User: How can an antibody grip a site made largely of β-strands, where polar side chains and backbone groups need hydrogen-bond partners right beside hydrophobic residues? My target is an Ig-like C2-type domain of human cardiac myosin-binding protein C.

Target: PIGLFVMRPQDGEVTVGGSITFSARVAGASLLKPPVVKWFKGKWVDLSSKVGQHLQLHDSYDRASKVYLFELHITDAQPAFTGSYRCEVSTKDKFDCSNFNLTV

Starting Fv: VH: QVQLVQSGAEVKKPGASVKVSCKASGYTFTTYQIHWVRQAPGQGLEWMGYIYPGNGYTNYHQNFKDRVTMTRDTSISTAYMELSRLRSDDTAVYYCARYLIGGSPTLAFDPWGQGTTVTVSS VL: DIVMSQSPSSLSASVGDRVTITCKSSQSLLSIYNGKNYLAWYQQKPGKSPKLLIYWASNRASGVPDRFSGSGSGTDFTLTISSLQPEDFATYYCQQSYFGTTFGQGTKLEIK

Modelled complex:
């Protein structure tokens, strides 16, 4: 009941050309609808607009534990991907966010 | 000509261990996860786990967590899967497969290795 | 684990026939982000490794003939081969990537 995240994405490091996944887990047992999750680079860049060769978003739900898993996959990482990122989660009644950093 | 080439067939006794290799070529080895999937004779495909070759991170299916170790050697672009305390029901063909994320195709396995037959019998 | 159930377990057909194979998942595979279903289809010939046919439920992989098509959404998915060729006799598997990875039990397609 302190926030929406069961598990927050953690800072990460990856070598140029490598791959990394950032994960967020959100409890779903008390939710009537799936949470809305958005991933940002910096303040304003919604990463859904950047999905492609280097970046993919993935969602899943474990029915047994009633936990949603949200992932940001970065592949073939480039130096320009270094920076601050944010994962935002909203439900009908609540909003939460978590900041994390990628170093390439 | 992306390829995954696996080590040869193995015959083992119960209680032993087997280590299967999977050599990648034709792409940057550290870019994509390598997954391991096995197939018992006459049966379907069973997912075992994966490794990120760049940093060595692994994720194992609960059924194998206590017995499987996945490793890699980036200097020779090779992934390894070791299964210990073998039982007769571990007799199967073991495949490595590259898991594609991002681009096209995505969230799917392409290519697969040719498979390594492991037979466990007394 | 998400259970993937294929139907039928086997079938016999002749060259030129239209074939439909179904795959049902125990929970929805539909992404809340992009509206895609995290479902792939593979072809496996005896003694060979699987080969990717379809990803995102309906997208053909490169080099896969037009006679293969995928459809469906949520929990119900279909692989269709519009006119069977001799090289299509094989076992077909669906695979989900929504939560972990699971494969259907397979559908063996045999020559009649």
């Amino acid at each position: 009941p302190i926030g929406l995240f069961v598990m927050r994405p953690q800072d990460g490091e990856v070598t140029v050309g490598g791959s990394i996944t950032f994960s967020a887990r959100v409890a779903g047992a008390s939710l009537l609808k799936p949470p809305v999750v958005k991933w940002f680079k910096g303040k304003w860049v919604d990463l859904s607009s950047k999905v492609g060769q280097h970046l993919q978003l993935h969602d899943s739900y474990d029915r047994a534990s009633k936990v949603y898993l949200f992932e940001l996959h970065i592949t073939d990482a480039q130096p320009a991907f270094t920076g601050s990122y944010r994962c935002e989660v909203s439900t009908k009644d609540k909003f939460d966010c978590s900041n994390f950093n990628l170093t390439v | 000509q992306v390829q995954l080439v696996q080590s040869g067939a193995e015959v083992k006794k119960p209680g032993a261990s087997v280590k299967v290799s999977c050599k990648a070529s034709g792409y940057t080895f550290t870019t994509y996860q390598i997954h391991w999937v096995r197939q018992a004779p006459g049966q379907g495909l069973e997912w075992m786990g994966y490794i990120y070759p760049g940093n060595g991170y692994t994720n194992y299916h609960q059924n194998f967590k206590d017995r499987v170790t996945m490793t890699r050697d980036t200097s020779i672009s090779t992934a390894y899967m070791e299964l210990s305390r073998l039982r007769s029901d571990d007799t199967a063909v073991y495949y490595c497969a590259r898991y594609l994320i991002g681009g096209s195709p995505t969230l799917a396995f392409d290519p697969w290795g040719q498979g390594t037959t492991v037979t466990v019998s007394s | 684990d998400i259970v993937m159930s294929q139907s039928p377990s086997s079938l016999s057909a002749s060259v030129g026939d239209r074939v439909t194979i179904t795959c049902k998942s125990s929970q929805s595979l539909l992404s809340i982000y992009n509206g895609k279903n995290y479902l792939a289809w593979y072809q496996q010939k005896p003694g060979k490794s699987p080969k990717l046919l379809i990803y995102w439920a309906s997208n053909r992989a490169s080099g896969v003939p037009d006679r293969f098509s995928g459809s469906g959404s949520g929990t119900d998915f279909t692989l269709t081969i519009s006119s069977l060729q001799p090289e299509d006799f094989a076992t077909y598997y669906c695979q989900q990537s929504y939560f972990g990875t699971t494969f259907g039990q397979g559908t063996k397609l045999e020559i009649k």

Advisor: It has to cover the hydrophobic surface while replacing the hydrogen bonds that polar groups lose with their water. Every structure and every change in binding described here is a computational estimate, not a measurement. Antibody residues carry VH or VL, and numbering runs sequentially along each chain. Each variant is compared with the reference, the best design so far.

User: Is the VL Y98I + VL F99H variant a weaker or stronger partner for the target?

Advisor: Much weaker, the prediction suggests. In the reference, VL Y98 lies against target D59, S60 and Y61, its backbone hydrogen-bonding to S60, while VL F99 covers target S60 and D62. The variant cannot be placed reliably. Lost aromatic packing is a plausible cause, but the replacements are not separated here.

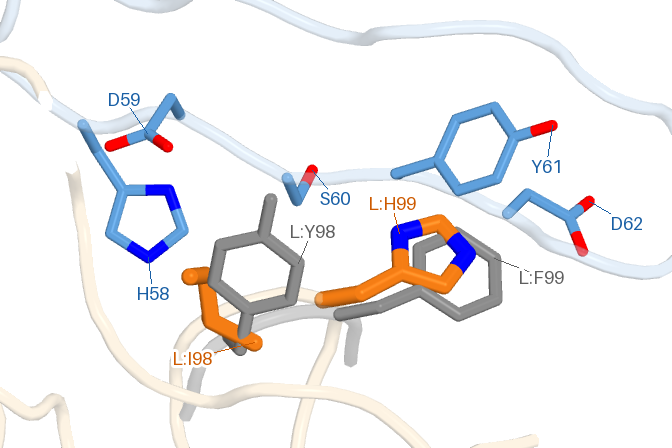
VL Y98I + VL F99H laid onto the reference pose by target H58 to D62, with old side chains gray, new ones orange and target residues blue. These views use one predicted model apiece and draw its polar contacts as dashes; a bond that most other predictions lack is treated as absent in the text.

User: I'm planning to introduce VH T30H + VH T106H. What happens to binding?

Advisor: Predicted binding decreases sharply. VH T30 only grazes target G17, G18 and S19, and VH T106 grazes target Q56. No dependable complex emerges with the histidines. Their rings may be too bulky, though such light contacts explain little.

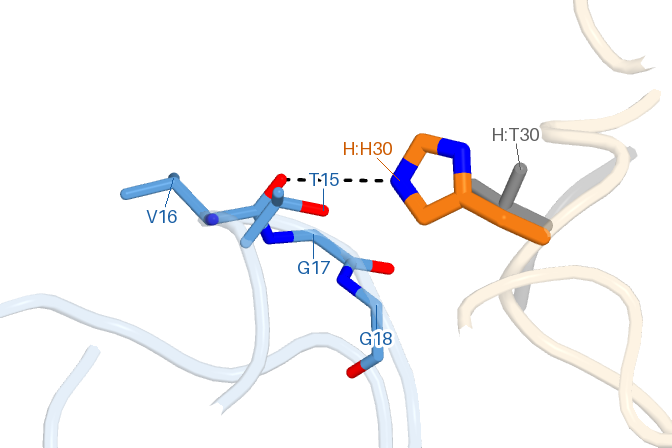
VH T30H beside target T15, V16, G17 and G18.

User: Tell me what VH T106L alone does to affinity for the target.

Advisor: Lowers it, by the estimate, and leaves the docking uncertain. Leucine puts a larger, purely hydrocarbon side chain near the amide of target Q56, which may prefer threonine's hydroxyl.

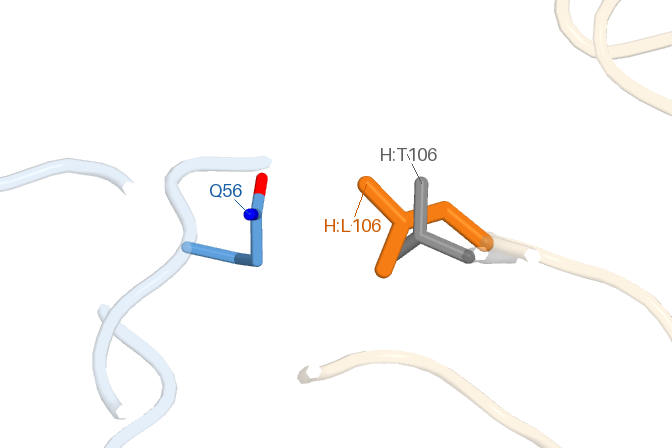
VH T106L beside target Q56.

User: Would the VL I32F variant be a stronger or a weaker candidate?

Advisor: Far weaker, as modelled. VL I32 nestles against target P34, D59 and F70, and its backbone hydrogen-bonds to D59. The variant has no trustworthy pose. Phenylalanine is also hydrophobic, so the size and rigidity of its ring are the likelier trouble.

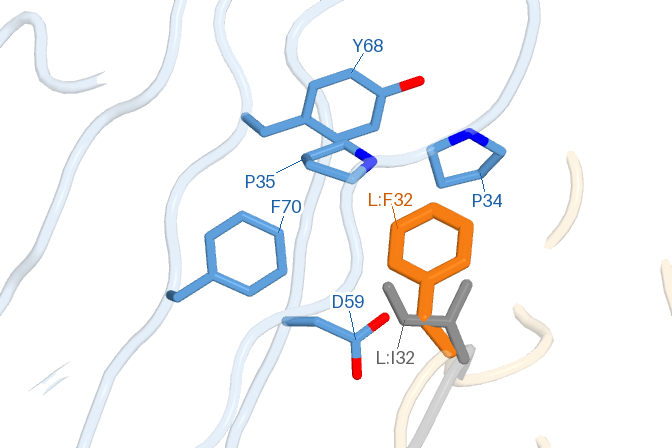
VL I32F among target P34, P35, D59, Y68 and F70.

User: Is the VL Y98H variant a stronger binder than the reference?

Advisor: No, it is predicted to be much weaker, with no settled position on the target. Histidine keeps a ring, but a smaller, more polar one that probably cannot match tyrosine's coverage of target D59, S60 and Y61.

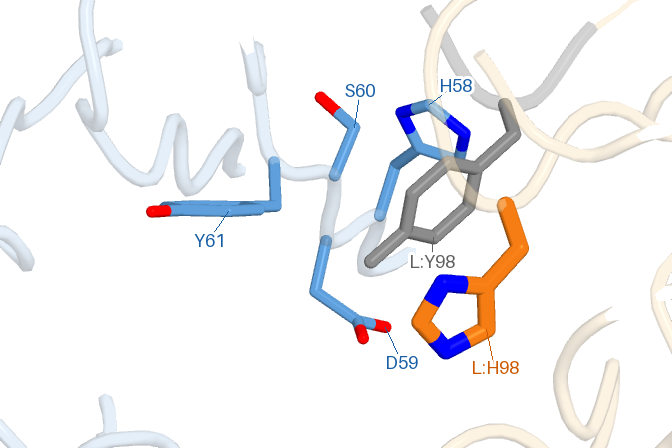
VL Y98H by target H58, D59, S60 and Y61.

User: Help me understand the effect of VL L30T on recognition of the target.

Advisor: Predicted recognition improves greatly, and this variant becomes the reference. Threonine, like leucine, merely brushes target D59. The gains lie elsewhere: VH T106 now hydrogen-bonds to target Q56, and VH L107 packs against it. The replacement may alter how CDR-L1 seats the Fv, but its own contacts do not explain the result.

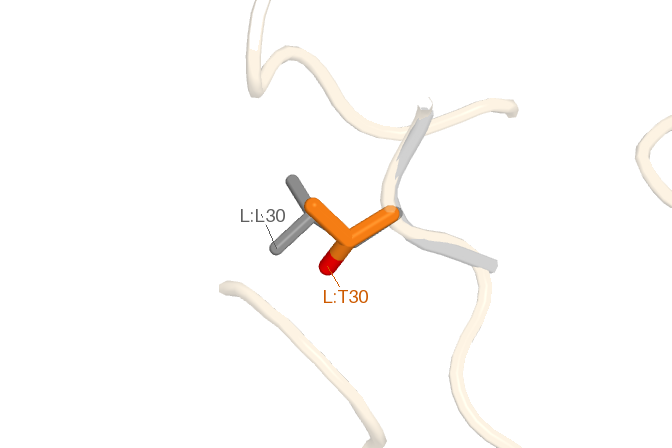
VL L30T, with no target residue close enough to draw.

User: Is the VH T31R + VL Y33N variant a weaker or stronger partner?

Advisor: Much weaker, it appears from the model. VL Y33 hydrogen-bonds to target W39 and rests on L57, H58, D59 and F70. Asparagine loses that bond and hardly reaches the patch. VH R31 keeps the backbone bond to target S19 and lies against T75 and D76, but loses threonine's bond to the G17 backbone. The VH Y52 bond to target T21 and VH I101 packing with target T75 also go. Either replacement could contribute.

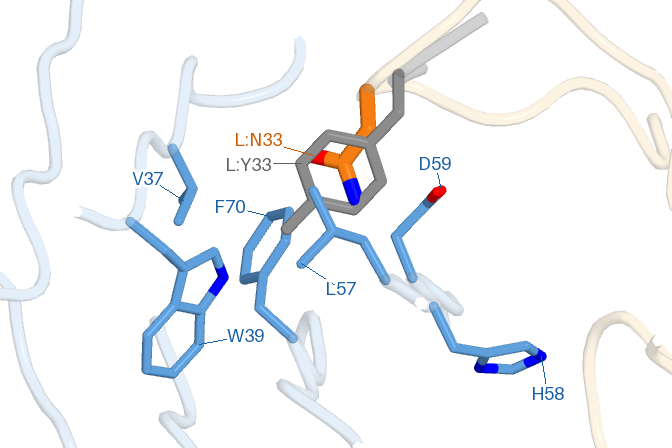
VL Y33N facing target V37, W39, L57, H58, D59 and F70.

User: If I introduce VH I101N, what happens to binding?

Advisor: Computed binding drops steeply. VH I101 sits against target Q56, H73 and T75, and with asparagine no clear arrangement is found. Even polar residues offer carbon surfaces, which isoleucine probably covers better than an amide does.

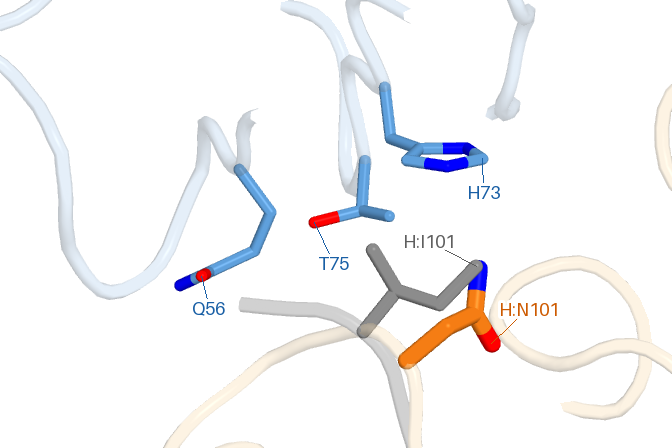
VH I101N near target Q56, H73 and T75.

User: Tell me what VL Y98L does to affinity.

Advisor: Lowers the predicted affinity greatly. In this reference, VL Y98 packs along target D59 to Y61 and hydrogen-bonds to the Y61 backbone. The variant's placement is unresolved, but leucine has neither the flat ring nor the hydroxyl, which may explain the loss.

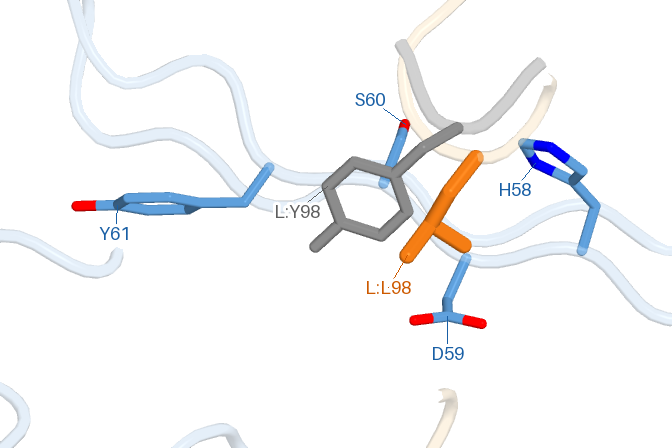
VL Y98L laid onto the reference pose by target H58 to Y61.

User: Would VL Y33W make a stronger or a weaker candidate?

Advisor: Far weaker, the calculation suggests, and it yields no convincing complex. Tryptophan is bulkier and lacks the hydroxyl that bonds to target W39. Together with the asparagine variant, this hints that the patch suits tyrosine's particular size and reach.

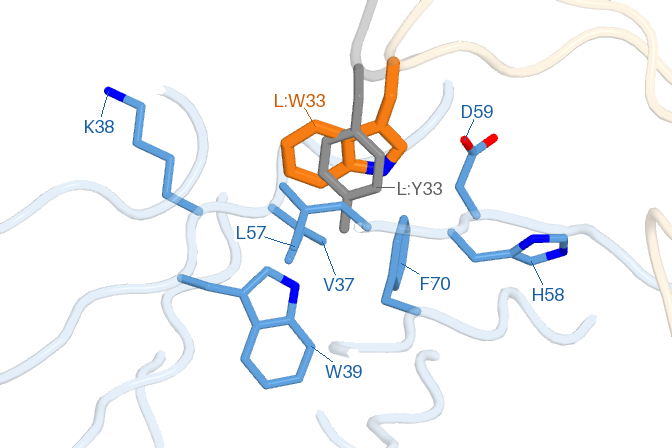
VL Y33W facing target V37 to W39, L57 to D59, and F70.

User: Is the VH T31A + VL Y98L variant a stronger binder than the reference?

Advisor: No, much weaker in the prediction, with its orientation in doubt. Alanine removes the VH T31 hydroxyl that bonds to the target G17 backbone. However, VL Y98L is very costly alone, so alanine's share is unknown.

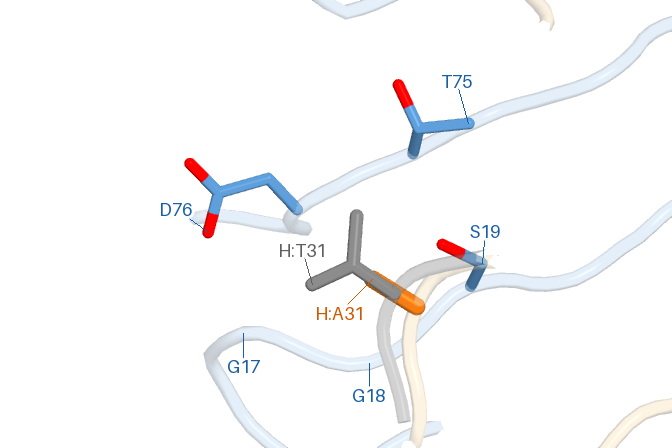
VH T31A laid onto the reference pose near target G17, G18, S19, T75 and D76.

User: I wonder how VH Y52S + VL Y38R affects recognition.

Advisor: Modelled recognition suffers badly. VH Y52 leans on target S19 and hydrogen-bonds to T21, whereas serine makes no lasting contact. VL R38 still meets target H58 and bonds to the D59 backbone, but loses tyrosine's bond to the D59 side chain, despite its complementary charge. CDR-H3 loosens too: VH I101 leaves target T75, and VH G103 and VH T106 lose their bonds to target G52 and Q56, respectively. Neither replacement can be singled out.

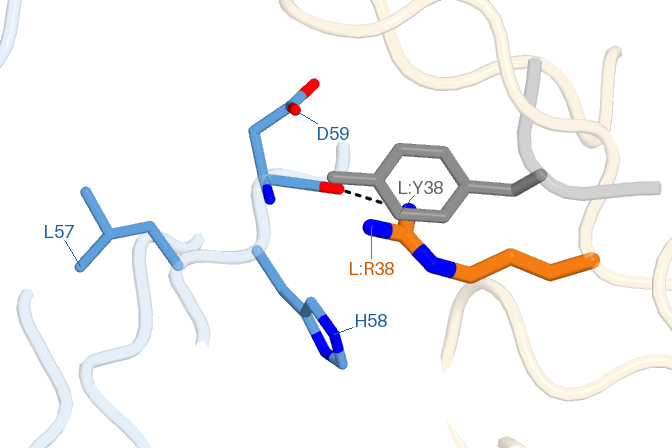
VL Y38R beside target L57, H58 and D59.

User: Is the VL S97N + VL Y98L variant a weaker or stronger partner?

Advisor: It is expected to be far weaker, and no reliable binding geometry appears. VL S97 bonds to target H58 through its backbone, which asparagine could in principle also do. Losing the neighbouring tyrosine may be enough to account for the drop.

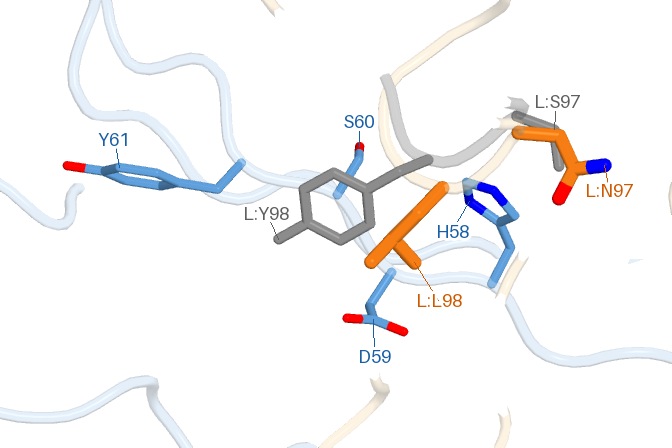
VL S97N + VL Y98L laid onto the reference pose by target H58 to Y61.

User: I'm planning VH L107F + VL S97T. What happens to binding?

Advisor: Predicted binding increases, and both replacements join VL L30T in the reference. VH F107 covers target Q56 and H58 as leucine does, and VL T97 keeps the backbone bond to H58. Nearby, VL I32 gains packing with target V37, VL Y33 gains packing with target W39, and the VL Y98 backbone bonds to target H58. The pair seems to seat the interface more snugly, though neither earns the credit alone.

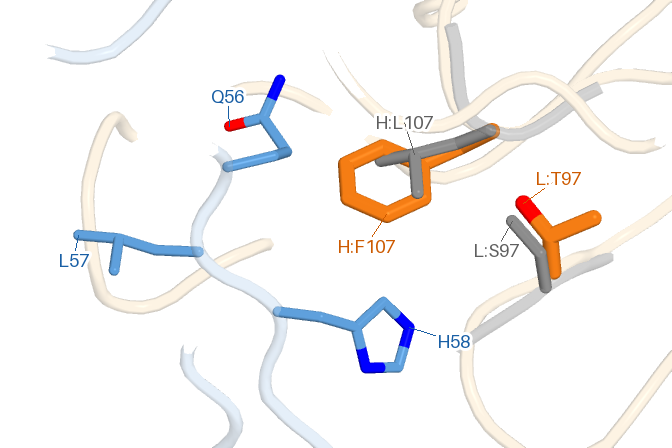
VH L107F + VL S97T around target Q56, L57 and H58.

User: Tell me what VL Y98L does to affinity in this background.

Advisor: Lowers it heavily again, by the computed estimate, leaving no well-defined pose. The added contacts apparently cannot make up for tyrosine's packing along target D59 to Y61 and its bond to the Y61 backbone.

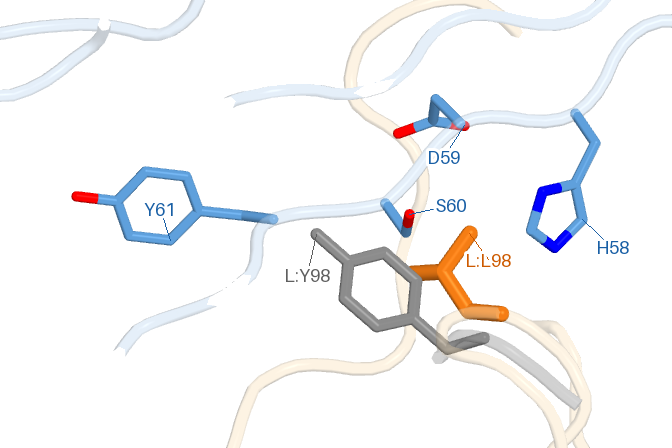
VL Y98L laid onto the current reference pose by target H58 to Y61.

User: Would the VH T31W + VL I32L variant be a stronger or a weaker candidate?

Advisor: Stronger, as predicted, so it becomes the reference. VH W31 still bonds to the target G17 backbone and gives up the bond to S19, while its packing spreads from target T75 to H54 and D76. VL L32 retains target P34, D59 and F70 and trades V37 for Y68, and VL Y33 gains packing with target F70. Broader coverage may explain the gain, though the two contributions cannot be separated.

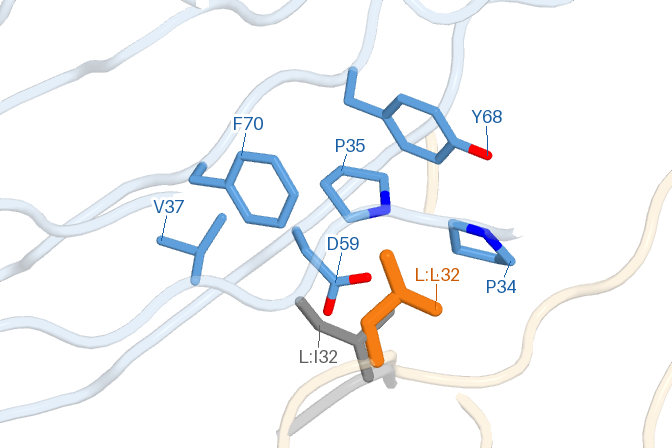
VL I32L among target P34, P35, V37, D59, Y68 and F70.

User: Which design ranks best overall, and what does this target want from a binder?

Advisor: The best carries VH T31W + VH L107F + VL L30T + VL I32L + VL S97T. It is predicted to bind far better than the start, with a confidently modelled interface.

Its sequence: VH: QVQLVQSGAEVKKPGASVKVSCKASGYTFTWYQIHWVRQAPGQGLEWMGYIYPGNGYTNYHQNFKDRVTMTRDTSISTAYMELSRLRSDDTAVYYCARYLIGGSPTFAFDPWGQGTTVTVSS VL: DIVMSQSPSSLSASVGDRVTITCKSSQSLTSLYNGKNYLAWYQQKPGKSPKLLIYWASNRASGVPDRFSGSGSGTDFTLTISSLQPEDFATYYCQQTYFGTTFGQGTKLEIK

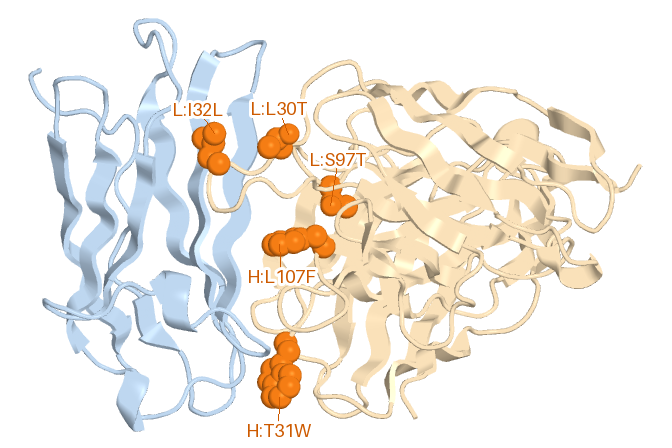
The whole final complex, with the target pale blue, the binder pale orange and side chains that differ from the start as orange spheres.

The predictions favor tyrosines at VL 33, VL 38 and VL 98, combining ring packing with hydrogen bonds around the target strand from H58 to Y61. They favor aliphatic side chains at VL 32, against target P34 and F70, and at VH 101, against target Q56 and H73. Threonine suits VH 106, beside target Q56, and VL 30, where its benefit seems indirect.

Larger aromatics at VH 31 and VH 107, threonine at VL 97, and keeping VH Y52, VL Y38 and VL F99 are supported only by paired replacements.

The predictions discourage leucine or histidine at VL 98, phenylalanine at VL 32, tryptophan at VL 33, asparagine at VH 101 and leucine at VH 106. At this site, shape and hydrogen-bond placement appear to count for more than added bulk or hydrophobicity alone.